# Mutating a minibinder against a CheW-like domain

The target is a CheW-like domain-containing protein from Gammaproteobacteria.

Target sequence: MAAGPVAGAHQPRRTVRMADALESLNGLIVPLAEQPLLLPNVAVAELVGYRLTQPAEQGPDWFLGWTRWREQQVPLIDPERLLQQKPLTTERPAPRVLVLNALGRHAGLGFIGLRVYGIPRSRKVLRGEIETAGPASTYVQQPVHLAEESQALLIPDLLAIEQSLVEAGLVNARA

Starting binder sequence: MSEKLKKIIEKAIKKFLGFKNPPSSKIKAYNNFKEELKKLGYDPETIREILKEIIKEFYKFFKQ

All structures and outcomes here are computed rather than measured, so real binding may differ.

## Helix 2 and the loop before it

What does the mutation K26E do in helix 2 of the starting binder?

Prediction: The modelled interface improves, and this variant becomes the parent. Binder Lys26 has no steady partner, whereas Glu26 lies against target Asn26 and Asn41 and hydrogen-bonds to both. A carboxylate accepts hydrogen bonds from amides, which probably explains the gain.

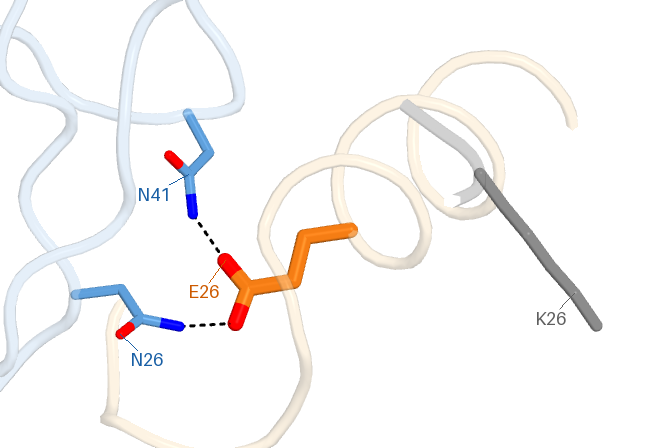
K26E beside target Asn26 and Asn41 (blue), with the old side chain (gray) overlaid on the pose of the new one (orange). Only one of the repeated predictions is pictured each time, with dashes for its possible hydrogen bonds; the text follows the consensus of the predictions, so the two can differ.

What if the binder takes F19G in the loop and F61W in helix 3?

Prediction: The pair is expected to hurt and is dropped. Binder Phe19 covers target Ser24, Leu25, Asn26 and Lys124, but glycine only grazes Asn26. Binder Trp61 keeps the phenylalanine's partners except target Val125, and binder Glu26 loses its hydrogen bonds. This variant cannot separate the two mutations.

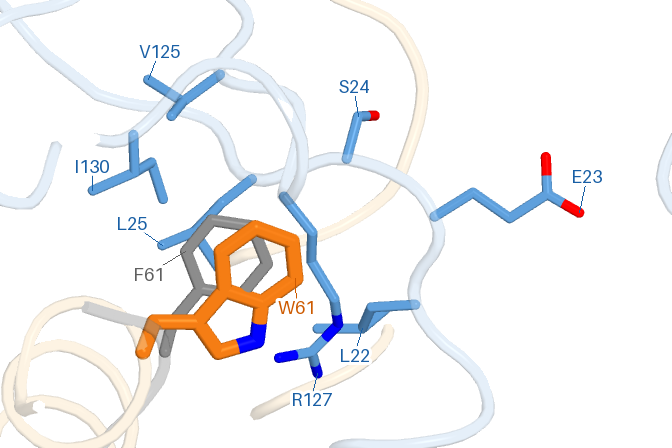
F61W among target Leu22 to Leu25, Val125, Arg127 and Ile130.

How does Y30F affect helix 2?

Prediction: Predicted affinity falls, so the tyrosine stays. Either ring rests on target Val42, although binder Leu17 loses target Leu25. The deleted hydroxyl has no evident target partner, so the local contacts do not explain the result.

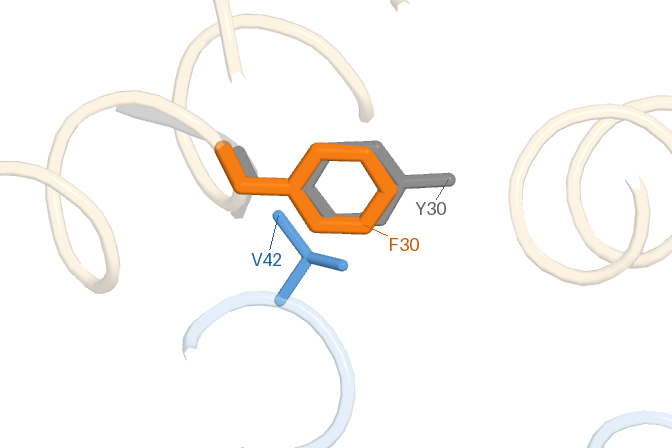
Y30F next to target Val42.

What comes of P23I, early in helix 2?

Prediction: It is predicted to be deleterious. Binder Pro23 touches target Leu28 and Ser122, while isoleucine keeps only Leu28. Farther away, binder Lys34 loses its hydrogen bond to target Asn101. The rigid proline, which is retained, may help position the helix.

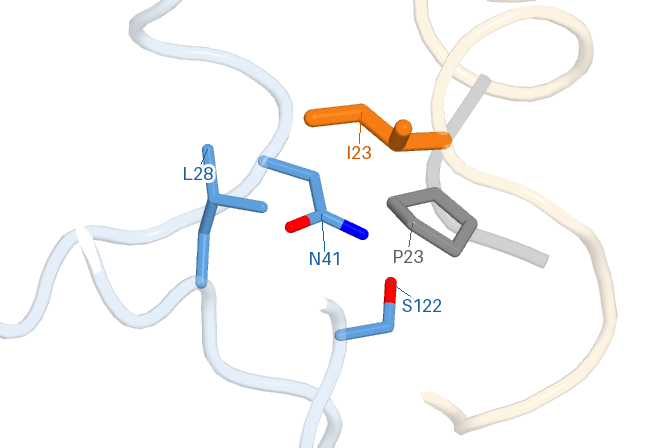
P23I with target Leu28, Asn41 and Ser122.

## Helix 3, helix 1 and the loop

How do F61W and F62I fare together at the end of helix 3?

Prediction: Predicted affinity rises, and both join K26E in the parent. Binder Trp61 remains among target Leu22, Ser24, Leu25, Val125, Arg127 and Ile130, gives up Glu23, and adds a hydrogen bond to the Leu22 backbone. Binder Ile62 keeps target Ile155 but loses the phenylalanine's contacts with Leu25, Leu38, Val125 and Ile130. Binder Gln64 gains a hydrogen bond to target Arg127. A smaller neighbor may let the bulky indole settle and use its NH donor, but neither mutation is tested alone.

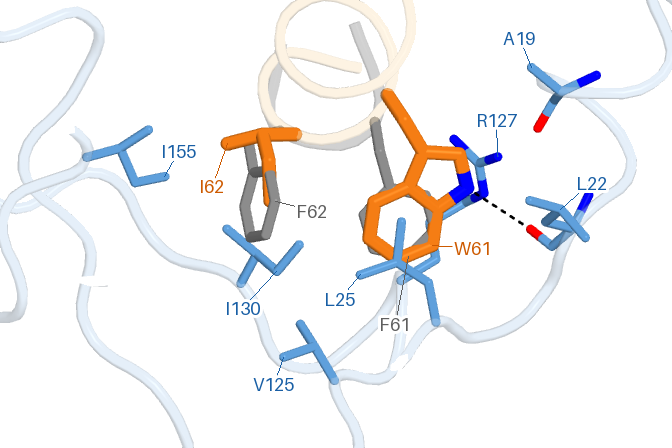
F61W and F62I with target Ala19, Leu22, Leu25, Val125, Arg127, Ile130 and Ile155.

What happens with E10K in helix 1 plus N21L in the loop?

Prediction: The modelled interface deteriorates sharply, and the parent stands. Binder position 10 has no steady target contact with either charge, and Leu21 loses the asparagine's faint touch on target Asn26. These small changes do not account for so large a drop.

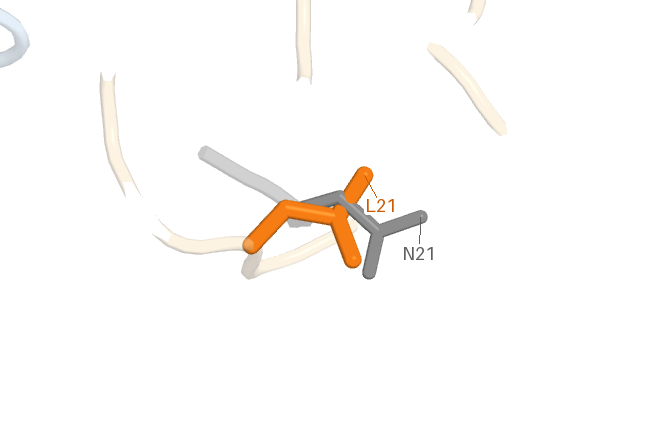
N21L, with no target residue near enough to draw.

What is the effect of K52R in helix 3?

Prediction: It is expected to hurt and is not kept. Binder Lys52 lies against target Leu103 and Leu159. Arginine adds a hydrogen bond to the Leu103 backbone but leaves Leu159 and meets target Arg105. Repulsion between the positive charges may outweigh the new bond.

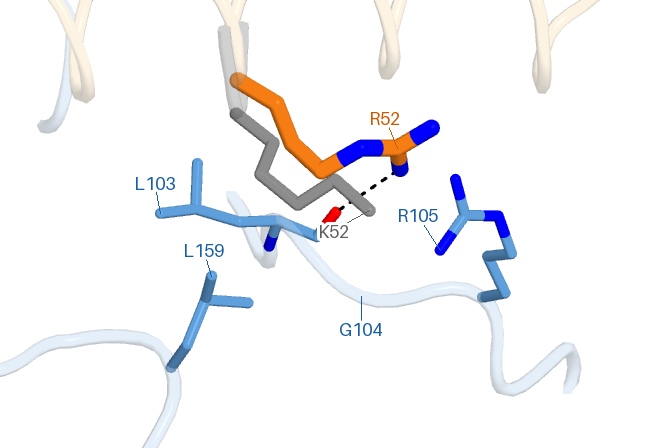
K52R near target Leu103, Gly104, Arg105 and Leu159.

What does E10K do alone?

Prediction: It is predicted to be neutral, and the parent keeps Glu10. Neither side chain steadily reaches the target, which probably explains why reversing the charge is tolerated.

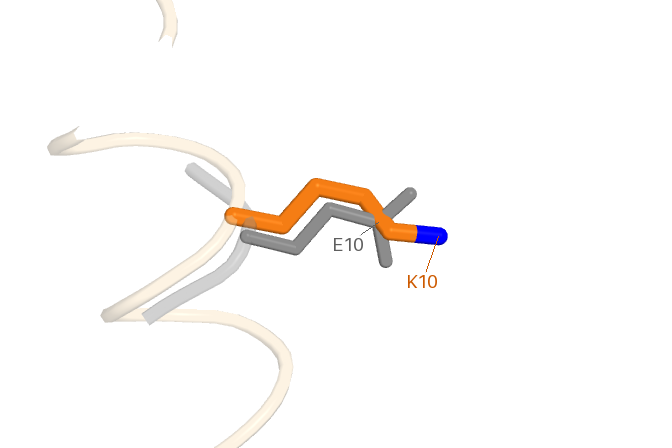
E10K, with no target residue within drawing range.

How does K52R behave alongside I55V, a turn along helix 3?

Prediction: Predicted affinity falls, and neither is adopted. Binder Arg52 retains target Leu159 this time but still sits near target Arg105, consistent with a charge penalty. Binder Val55 touches target Pro40 and Leu103 as isoleucine does, with less nonpolar surface to offer.

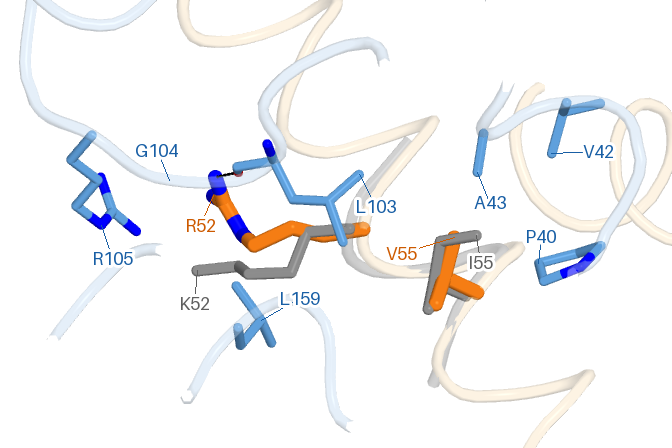
K52R and I55V with target Pro40, Leu103, Arg105 and Leu159.

And if I55V is paired with E10K?

Prediction: This combination is predicted to be deleterious and is set aside. Binder Lys10 still has no steady partner and Val55 keeps target Pro40 and Leu103, but the binder shifts on the target. Since E10K alone is neutral, valine is the likelier cause, perhaps because it fills this hydrophobic site less fully.

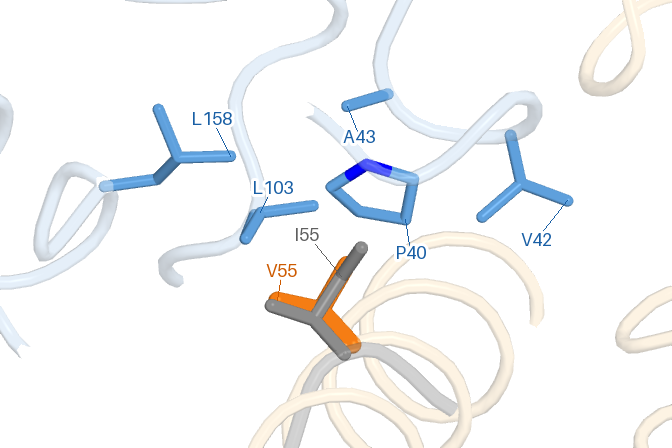
I55V among target Pro40, Val42, Ala43, Leu103 and Leu158.

## Around target Val42, Asn26 and the Leu103 loop

What follows from F16I in helix 1 with R48P in helix 3?

Prediction: Predicted affinity falls steeply, leaving the parent unchanged. Binder Ile16 still meets target Val42. Binder Arg48 lies along target Ala102, Leu103 and Gly110 and hydrogen-bonds to the Gly104 and His106 backbones, whereas proline merely brushes Leu103 and Gly104. The binder also shifts, and its Glu26 loses target Asn41. Proline cannot donate hydrogen bonds and tends to disrupt helices, making it the likelier cause, though it is not tested alone.

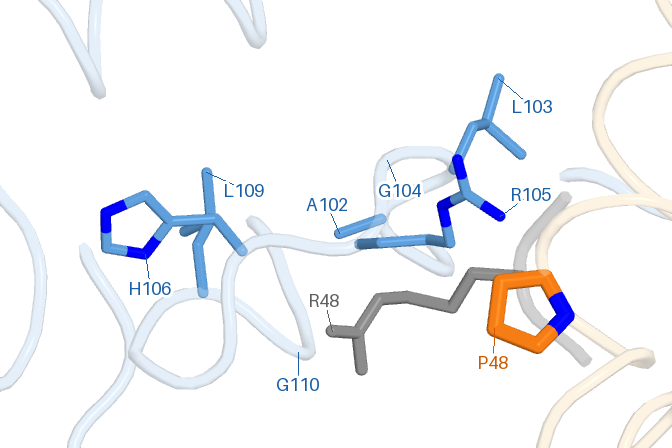
R48P beside target Ala102 to His106, Leu109 and Gly110.

What if Y30F is combined with K60R in helix 3?

Prediction: The modelled interface deteriorates, and both are discarded. Binder Phe30 keeps target Val42. Unlike the unengaged lysine, binder Arg60 forms a salt bridge with target Asp20, but it also approaches the positive target Arg17. Y30F is unfavorable by itself, so the arginine's contribution is unclear.

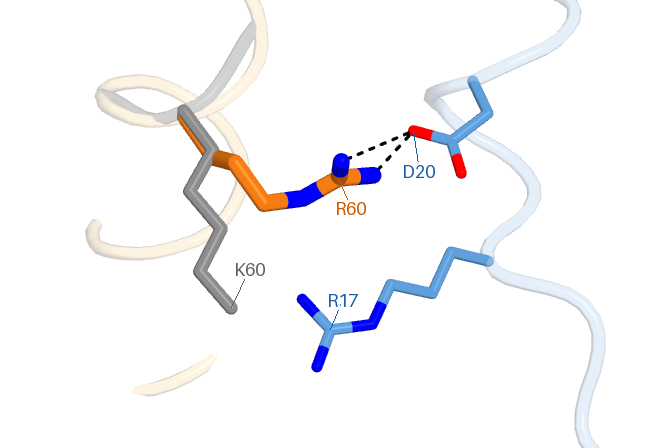
K60R with target Arg17 and Asp20.

How does the binder respond to E10K with F19G?

Prediction: Predicted affinity is about unchanged, and the parent stays. Binder Lys10 remains unengaged. In this parent, binder Phe19 only skims target Asn26, as glycine does. The ring has broader contacts in the earlier parent, so there is probably less to lose here.

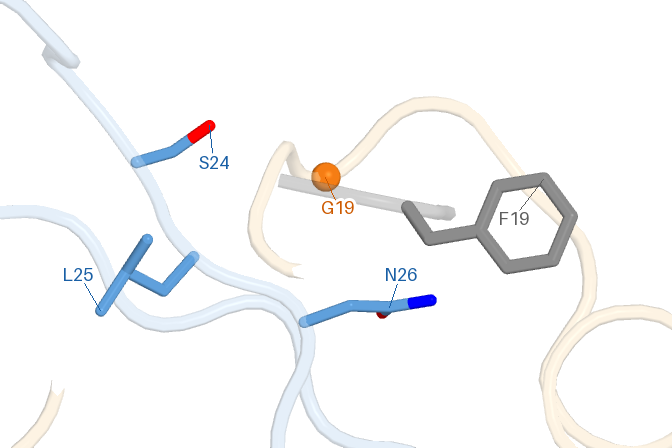
F19G near target Ser24, Leu25 and Asn26, with the old binder overlaid on the new pose.

What does N21L do by itself?

Prediction: It is expected to hurt, so asparagine remains. Binder Leu21 replaces a glancing contact with target Asn26 with a backbone hydrogen bond, but binder Leu17 loses target Leu22 and Leu25. The loop may rearrange at the expense of nearby hydrophobic contacts.

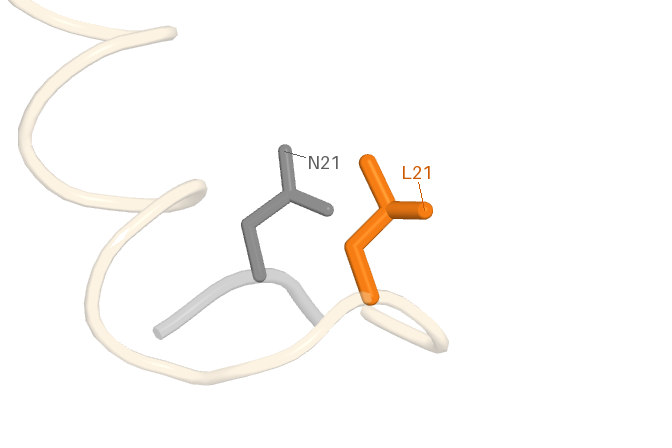
N21L, shown without any target residue close by.

Where does K34T in helix 2 lead?

Prediction: It is predicted to be strongly deleterious and is rejected. Binder Lys34 hydrogen-bonds to target Asn101, while threonine makes no steady contact. Binder Glu45 and Arg48 also lose target Arg105 and Leu103, respectively. Threonine is probably too short to reach, and its branched side chain suits a helix poorly.

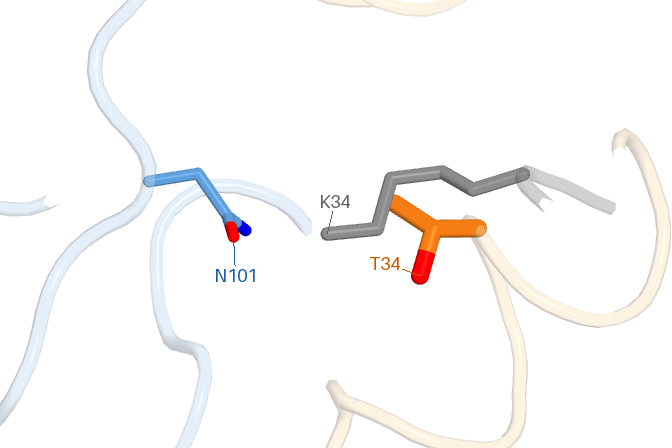
K34T with target Asn101.

## Helix 3 near target Gln141 and Arg105

What do E45R and Y59W do together?

Prediction: Predicted affinity falls, and the parent is retained. Binder position 45 still touches target Arg105, now with a like charge. Binder Trp59 keeps target Gln141 and Ile155 but lacks the tyrosine's hydrogen bonds to the Pro156 and Leu158 backbones. Either mutation could be responsible.

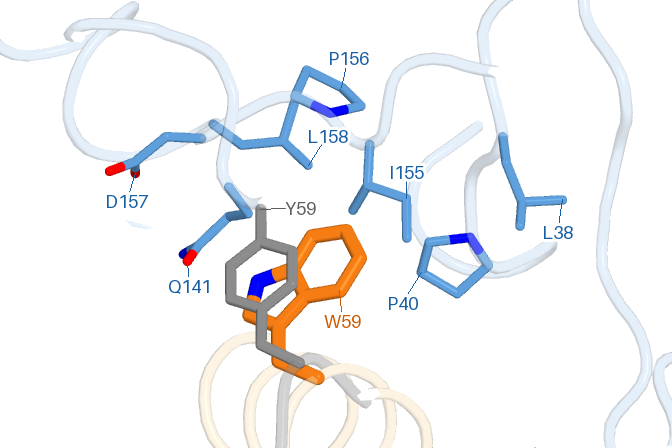
Y59W with target Gln141 and Ile155 to Leu158.

What about Y59E at the same site?

Prediction: The modelled interface deteriorates, so tyrosine is kept. Binder Glu59 hydrogen-bonds to target Gln141, but loses Ile155 and the backbone bonds and sits near the negative target Asp157. Both replacements suggest that this site prefers a ring carrying a hydroxyl.

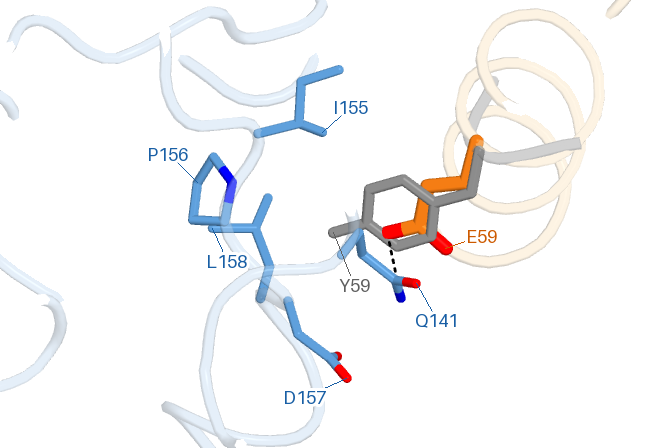
Y59E beside target Gln141 and Ile155 to Leu158.

How does K20L in the loop fare with K52Q?

Prediction: The pair is expected to hurt greatly and is not carried forward. Binder Lys20 only grazes target Ser24 and Asn26, while leucine makes a backbone hydrogen bond to Asn26. Binder Gln52 keeps target Leu103 and bonds to its backbone, but loses Leu159. Binder Leu17, Glu45 and Arg48 also shed contacts. Lost packing may outweigh the new bonds, though neither mutation is isolated.

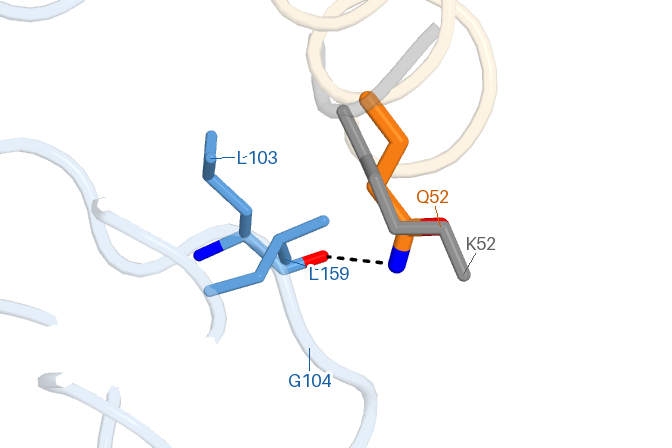
K52Q with target Leu103, Gly104 and Leu159.

## The whole interface

The best design carries K26E, F61W and F62I. It is predicted to be far better than the start, with a confidently modelled interface.

Final sequence: MSEKLKKIIEKAIKKFLGFKNPPSSEIKAYNNFKEELKKLGYDPETIREILKEIIKEFYKWIKQ

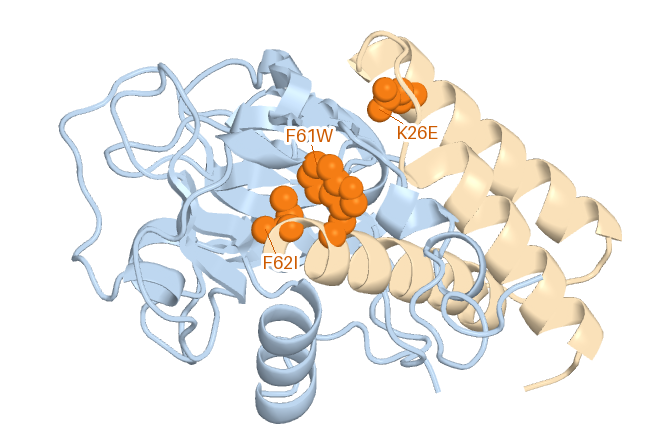
The final complex, with the target pale blue, the binder pale orange and the mutated side chains as orange spheres.

What does this target want from a binder?

The predictions favor a hydrophobic center: binder Phe16, Tyr30 and Leu51 on target Val42, binder Ile55 and Phe58 on target Pro40, and binder Leu17 on target Leu22 and Leu25. They also favor a large aromatic at binder position 61 paired with a smaller hydrophobic residue at 62, and proline at 23.

Around that center, they favor polar groups that reach specific partners: binder Glu26 for target Asn26 and Asn41, binder Lys34 for target Asn101, binder Arg48 for the backbone of the target's Leu103 loop, and binder Tyr59 for the target backbone at Pro156 and Leu158.

They disfavor arginine at binder position 52, near target Arg105, as well as valine at 55, leucine at 21 and phenylalanine at 30. Proline at 48, arginine at 45 and the K20L and K52Q pair also look risky, though that evidence comes only from combined mutations.